User: The target is a DUF2267 domain-containing protein from Cyanobacteriota, possibly just one domain of it.

Target sequence: MNYDQFIKTVKESGQFSDRDSAIKSTKAVLETMRERLLGDEASNLAAQLPAELGDCLRGREGQMGDNFKIEEFYTRVANREGVDIETAASHARTVMTVLSQAVSPGEFADVRVNFAKDYDELFVEVAQR

Starting minibinder, 93 residues: GIAEVYRLSERLQALYREVIALAERLGDEEAEEEARRGLRQMANVADRMAEAAQGPITPAQRRYIDRAARIMRMVERMLKRKIRRFRRELRAR

Structure prediction before any mutation:
Amino acid sequence: MNYDQFIKTVKESGQFSDRDSAIKSTKAVLETMRERLLGDEASNLAAQLPAELGDCLRGREGQMGDNFKIEEFYTRVANREGVDIETAASHARTVMTVLSQAVSPGEFADVRVNFAKDYDELFVEVAQR
Amino acid sequence: GIAEVYRLSERLQALYREVIALAERLGDEEAEEEARRGLRQMANVADRMAEAAQGPITPAQRRYIDRAARIMRMVERMLKRKIRRFRRELRAR
């Protein structure tokens, strides 16, 4: 999935009013994931994404992920995006769903292992065939 | 495997606590905050290992364990160097 396809899918799935809002939300979520993931896992994820999005995840190689609960995840997304927490949570679920479509099942499973059970709502199953 | 990473996380927690104590004595607030973050990261790794021990290890969990162990060994070397440096700085006062 290339950059334009990724952003279009996010915009449509999340019912964003415009492309720039979808881009901002996507980058906010990925940058927050970079903080939560093992740095080498974030780099592996970046390798399966368009360079524009992968750049949000690079730079923490050889570092452990920060330990924060899902509420702080949403707070960080909200702060980066400039929206309220409920909106940030909705956007995070949308971006995670599109991410699950854009990367291999093995890579998505590797990402999921980094997260504790309080994050299960972020990995809600979507209709996948 | 799980036992190795769990025990490694315990060693790193002890090293992070030593760094915190040294940073406090030096008045190095940035180093103290960084070390407290590291302590929480190791506690999280220990929790992930406790969860993995509840059943069969999935391939994704095995990859996480291997990656975490590699990073944690590097962190251990880094922390031991930092502790030696901080101890020298305290002696120089």

Where does the binder sit?

Expert: Its second and third helices lie against a site that includes the target's Gly62 to Asn67 loop and its largely helical stretches from Arg36 to Asn44 and Gly106 to Ala116. All structures here, and all verdicts on whether an edit strengthens, weakens or maintains binding, are computed rather than measured.

User: Each round compares an edited binder with the parent sequence, the best design so far. How does Ile71Tyr fare? Ile71, on helix 3, rests against target Leu38, Gly62, Gln63 and Met64.

Expert: The variant is predicted to bind more weakly. Tyrosine still reaches target Gly62, Gln63 and Met64 but loses Leu38, and binder Met72 comes away from target Met64. The ring may be too bulky for this spot.

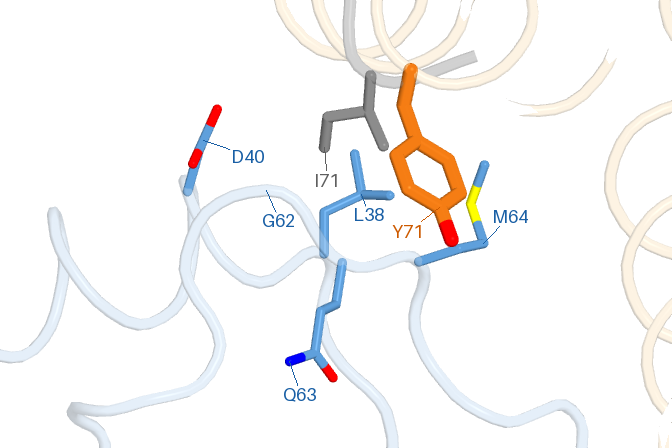
Ile71Tyr is shown with the old side chain in gray, the new one in orange, and target Leu38, Asp40, Gly62, Gln63 and Met64 in blue. In every panel, a dashed line is a polar contact in that particular model; a bond that most other predictions lack is treated as absent in the text.

User: What about Arg63Asn? This helix 3 arginine lies against target Asp110 and forms a salt bridge with it.

Expert: Predicted binding is far weaker, and the complex cannot be modelled reliably. Asparagine is short and neutral, so losing the charge pair is a plausible cause.

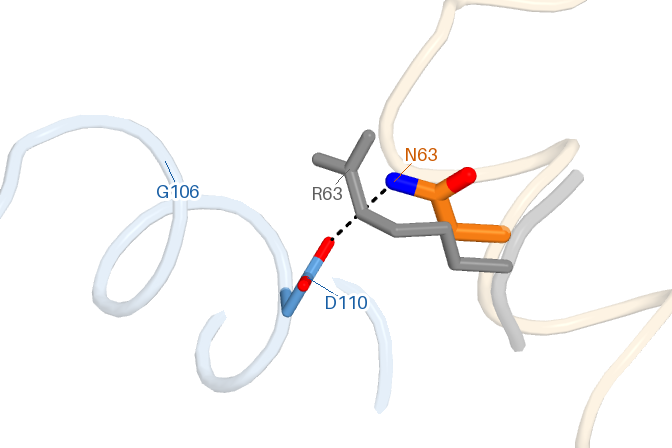
Arg63Asn is shown with target Gly106 and Asp110.

User: Met74, on helix 3, only grazes target Gly62. What does Met74Glu do?

Expert: It leaves predicted binding about the same, so the parent sequence stays. Glutamate makes no lasting target contact, which suggests a peripheral position. Elsewhere, binder Val45 meets target Met64 and binder Arg48 meets target Asn114, without evident benefit.

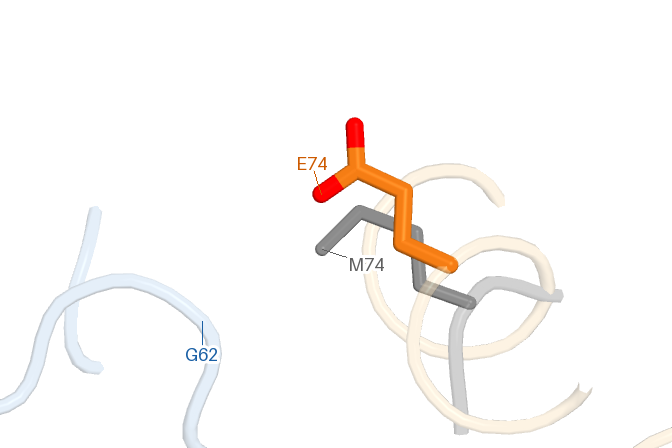
Met74Glu is shown with target Gly62.

User: And Tyr64Met? The binder's Tyr64, on helix 3, sits against target Leu38, Val113 and Asn114.

Expert: This design is predicted to bind much more weakly. Its placement on the target is too uncertain to describe contacts. A broad, rigid ring probably spans this largely nonpolar patch in a way that flexible methionine cannot.

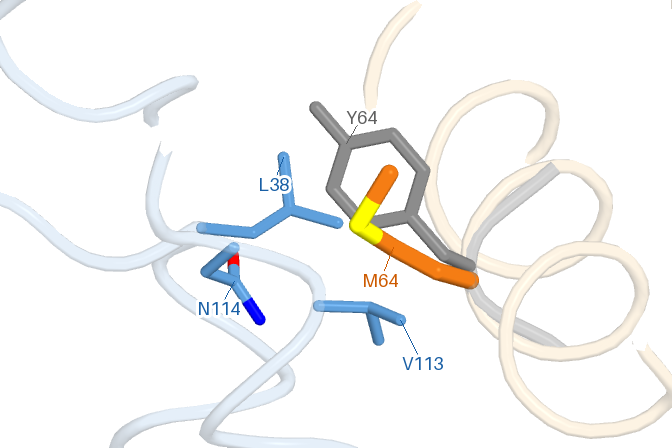
Tyr64Met is shown with target Leu38, Val113 and Asn114.

User: What happens with Met72Tyr, where the helix 3 methionine touches target Met64?

Expert: Weaker binding is predicted. Tyrosine keeps that contact, but binder Gln41 no longer nestles against target Met64 and Gly65. The larger side chain may nudge the target loop away from helix 2.

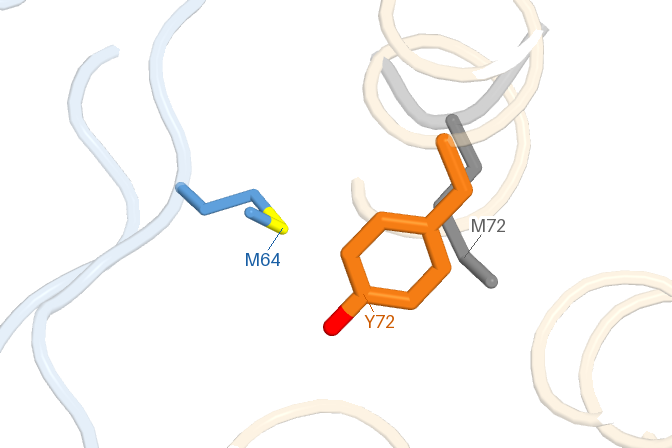
Met72Tyr is shown with target Met64.

User: Ala60, on helix 3, lies against target Ala109. How does Ala60Trp compare?

Expert: It is predicted to bind far more weakly, and no dependable bound arrangement emerges. The alanines suggest that the helices approach closely here, likely leaving no room for tryptophan.

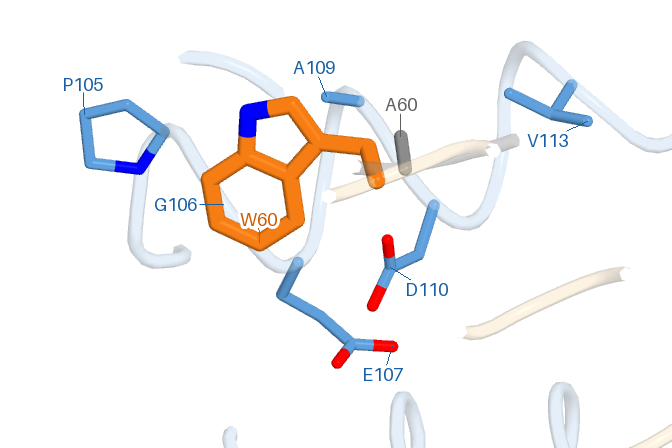
Ala60Trp, laid onto the parent sequence's pose, is shown with target residues including Gly106, Ala109, Asp110 and Val113.

User: What about Glu10Asp? Glu10 is on helix 1 and has no consistent contact with the target.

Expert: The variant is predicted to bind more tightly and becomes the parent sequence. Aspartate makes no consistent contact either. However, binder Asn44 gains a hydrogen bond to the backbone of target Gly65, while binder Val45 and Arg48 reach target Met64 and Asn114, respectively. The effect is presumably indirect, and the contacts do not reveal how it arises.

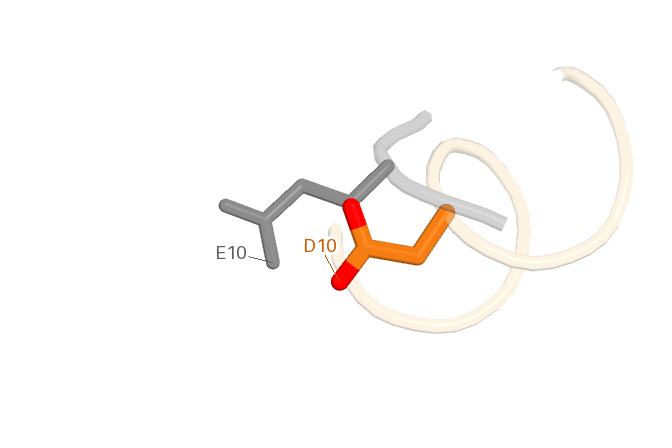
Glu10Asp is shown, with no target residue near enough to draw.

User: In this parent sequence, binder Ile71 touches target Asp40, Gly62 and Met64. What does Ile71Lys do?

Expert: It weakens predicted binding greatly. Lysine keeps those neighbors and adds a salt bridge to target Asp40, and binder Asp47 gains a hydrogen bond to target Asn67, so the contacts alone do not explain the drop. Partly burying a charge may cost more than the salt bridge repays.

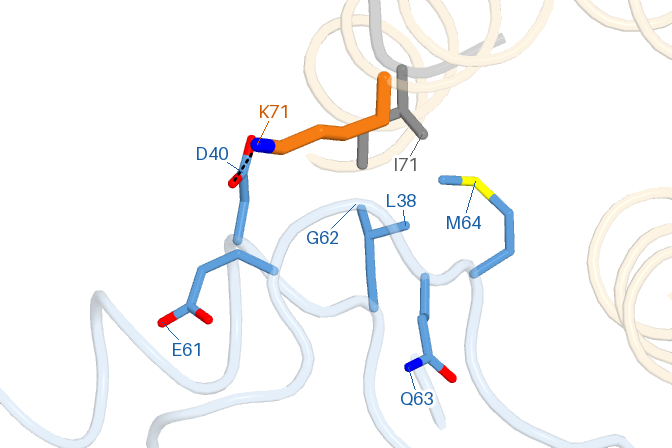
Ile71Lys is shown with target residues including Leu38, Asp40, Gly62 and Met64.

User: And Leu39Tyr? This helix 2 leucine makes no stable contact with the target.

Expert: Tighter binding is predicted, and the edit joins Glu10Asp in the parent sequence. Tyrosine has no stable target contact of its own. Elsewhere, binder Tyr16 meets target Met64, binder Asn44 settles against target Gly65, and binder Asp47 hydrogen-bonds to target Asn67. The ring may adjust how the binder's helices fit together and face the loop.

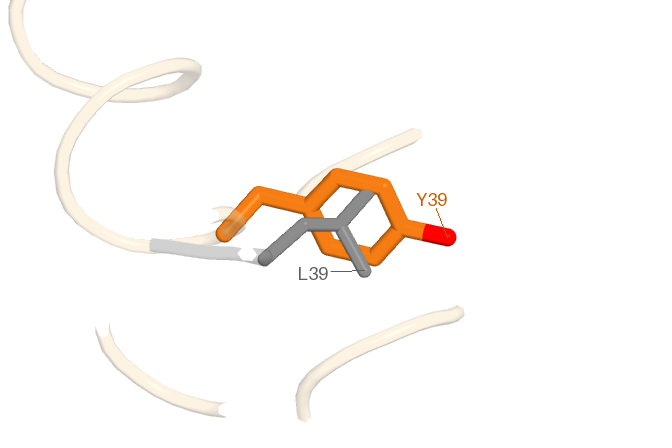
Leu39Tyr is shown, with no target residue within drawing range.

User: Val45, on helix 2, leans on target Met64. How does Val45Phe fare?

Expert: It is predicted to bind much more weakly. Phenylalanine still touches target Met64, which gains binder Ile71 and Met72 as neighbors but loses binder Tyr16. Binder Arg48 reaches target Asn67, while binder Gln41 loses its hydrogen bonds to target Gln63 and the Met64 backbone. The extra bulk probably displaces the loop from its polar partners.

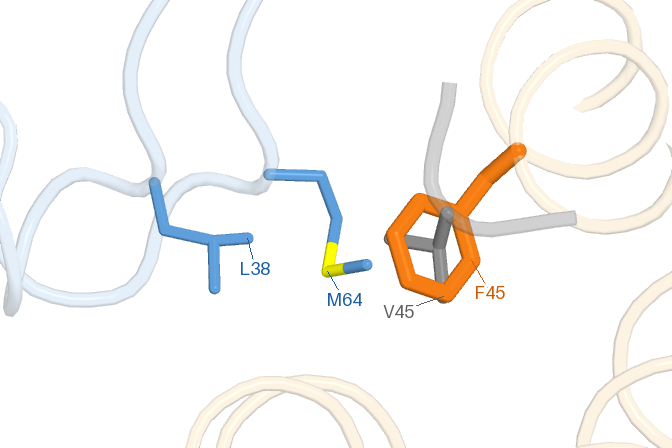
Val45Phe is shown with target Leu38 and Met64.

User: What about Gln41Ala? From helix 2, Gln41 hydrogen-bonds to target Gln63, Asp66 and the Met64 backbone, and lies along Met64 and Gly65.

Expert: The prediction is weaker binding. Alanine retains only a contact with target Met64. Binder Asn44 also loses its hydrogen bonds to the loop backbone, and binder Tyr16 leaves target Met64. Binder Arg37 and Arg40 pick up contacts, including a salt bridge from Arg40 to target Asp66, but these apparently cannot replace the glutamine's network.

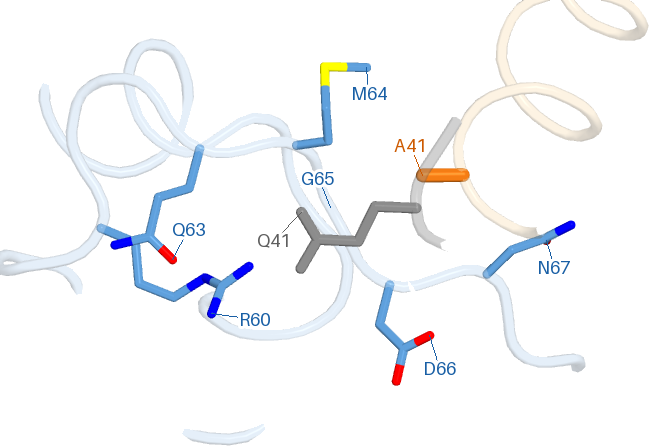
Gln41Ala is shown with target Arg60 and Gln63 through Asn67.

User: Binder Ile71 now sits against target Leu38, Asp40 and Gly62. What happens with Ile71Leu?

Expert: The variant is predicted to bind about as tightly as the parent sequence, which keeps isoleucine. Leucine touches target Leu38, Gly62 and Met64. Binder Val75 also reaches target Met64, and binder Gln41 hydrogen-bonds to the target Gly65 backbone. Together with the tyrosine and lysine rounds, this suggests a preference for medium-sized aliphatic side chains.

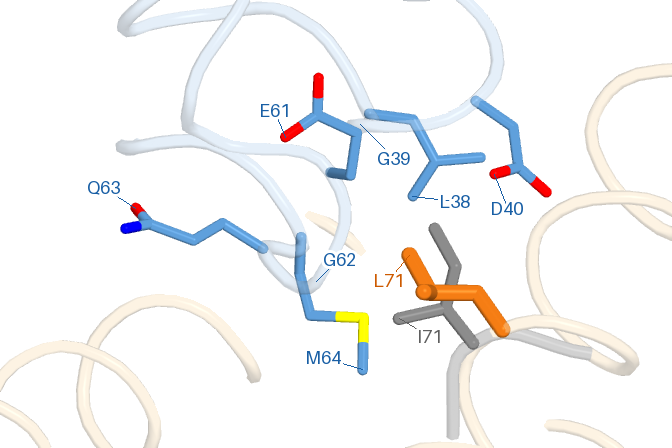
Ile71Leu is shown with target residues including Leu38, Asp40, Gly62 and Met64.

User: And Gln41Met, replacing the glutamine that hydrogen-bonds to target Gln63, Asp66 and the Met64 backbone?

Expert: Predicted binding is far weaker. Methionine lies along target Met64, Gly65 and Asp66 without those hydrogen bonds. Binder Asn44 and Tyr16 lose the same contacts as with alanine, although binder Ile71 gains target Gln63 and Met64. Since methionine is close to glutamine in size, the polar amide seems to be what matters.

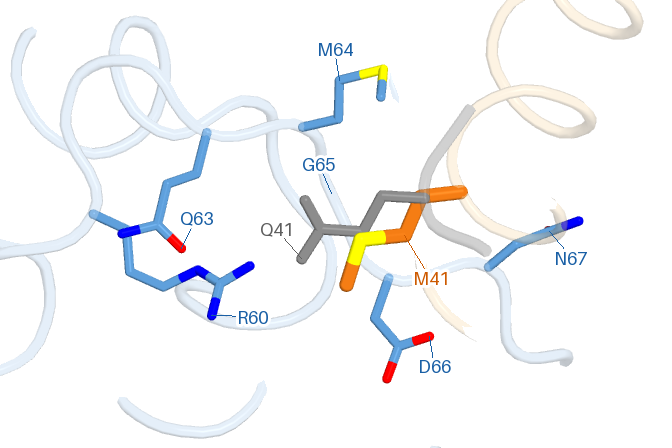
Gln41Met is shown with target Arg60 and Gln63 through Asn67.

User: Arg70, on helix 3, forms a salt bridge with target Asp40. What does Arg70Tyr do?

Expert: Little changes in predicted binding, and arginine stays. Tyrosine merely brushes target Asp40, so this salt bridge appears dispensable, perhaps because it is exposed to water.

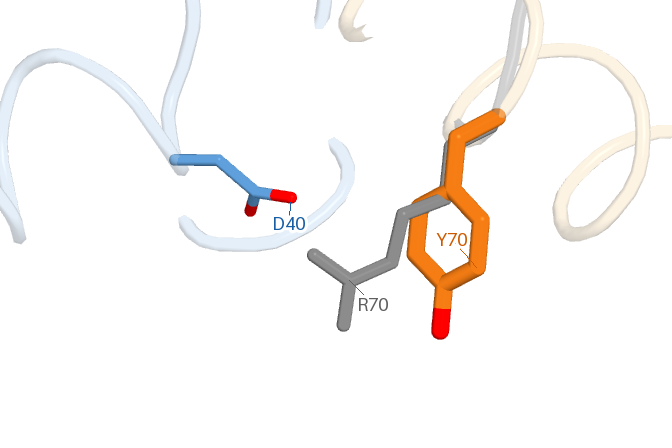
Arg70Tyr is shown with target Asp40.

User: How about Arg48Leu? This helix 2 arginine touches target Asn114 and Ala116 and sits near the similarly charged target Arg36.

Expert: This variant is predicted to bind more weakly. Leucine keeps target Asn114 and Ala116, and binder Glu51 reaches target Ala116 and Lys117. However, binder Tyr16 and Met42 lose target Met64, and binder Gln41 loses its hydrogen bond to target Gln63. Any relief from charge repulsion seems outweighed by a poorer fit at the loop.

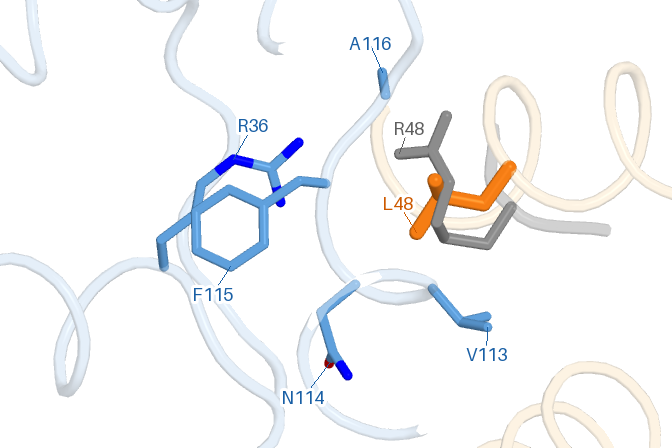
Arg48Leu is shown with target Arg36 and Val113 through Ala116.

User: Met42, on helix 2, rests on target Met64. How does Met42Leu compare?

Expert: It is predicted to bind more tightly and is carried into the parent sequence. Leucine keeps the contact, while binder Gln41 adds a hydrogen bond to the target Gly65 backbone and binder Ala68 meets target Leu38. The shorter, less flexible side chain may let the surfaces sit closer.

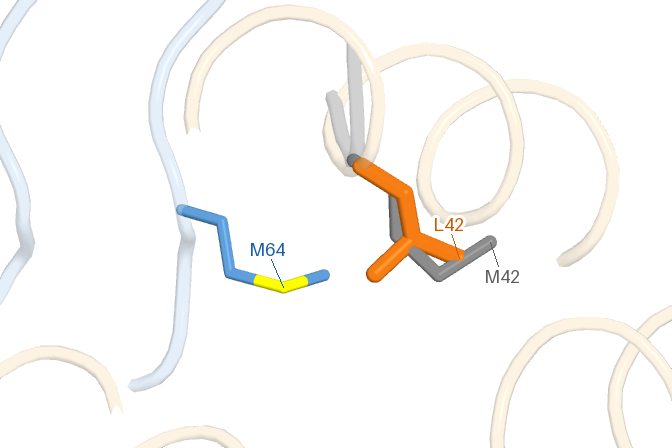
Met42Leu is shown with target Met64.

User: What about Arg48Ser? Binder Arg48, still near target Arg36 and touching Asn114 and Ala116, now also hydrogen-bonds to the target Phe115 backbone.

Expert: Weaker binding is predicted, so arginine remains. Serine only skims target Val113, and the Gln41 and Ala68 contacts that the binder gained in the previous round disappear. Considering leucine too, the position seems to need both reach and a hydrogen-bonding tip.

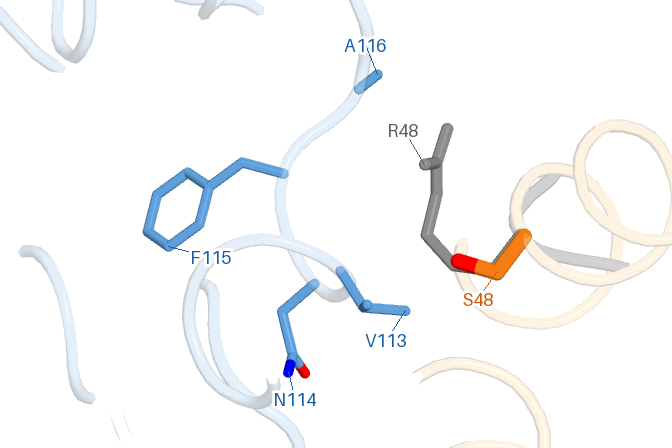
Arg48Ser is shown with target Val113 through Ala116.

User: Which design ranks highest overall?

Expert: The one combining Glu10Asp, Leu39Tyr and Met42Leu. It is predicted to bind far more tightly than the starting design, and its interface is modelled with confidence.

Its sequence: GIAEVYRLSDRLQALYREVIALAERLGDEEAEEEARRGYRQLANVADRMAEAAQGPITPAQRRYIDRAARIMRMVERMLKRKIRRFRRELRAR

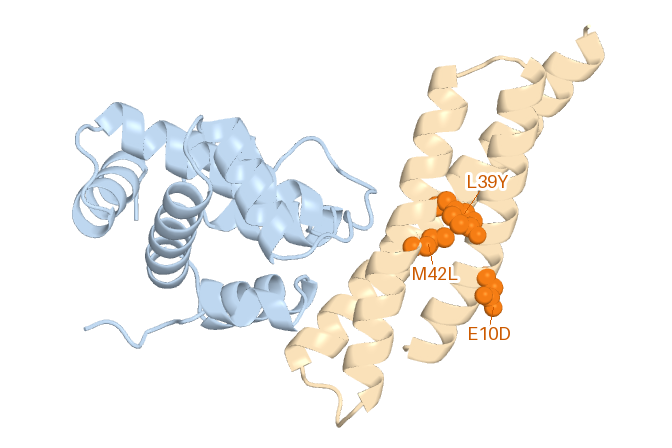
The whole complex is shown with the target in pale blue, the binder in pale orange, and the side chains changed by Glu10Asp, Leu39Tyr and Met42Leu as orange spheres.

User: What does this target want from a binder?

Expert: Along the target's Gln63 to Asn67 stretch, the predictions favor hydrogen-bonding partners, notably binder Gln41, accompanied by Asn44 and Asp47. They also favor a nonpolar cradle for target Met64, formed by binder Tyr16 and the compact Leu42 and Val45.

On binder helix 3, they favor aromatic Tyr64 across target Leu38 and Val113, positive Arg63 opposite target Asp110, a small residue at 60, and isoleucine or leucine at 71. Binder Arg67 pairs with target Glu41 and Asp110, though no round tests it. Arginine is preferred at binder position 48, whereas positions 70 and 74 tolerate the edits tried. Binder Asp10 and Tyr39 appear to help from outside the interface.

The predictions argue against large rings at binder positions 45, 60, 71 and 72, lysine at 71, and nonpolar replacements for Gln41. A new contact seems to be worth little if it buries a charge or disturbs the hydrogen bonds to the target loop.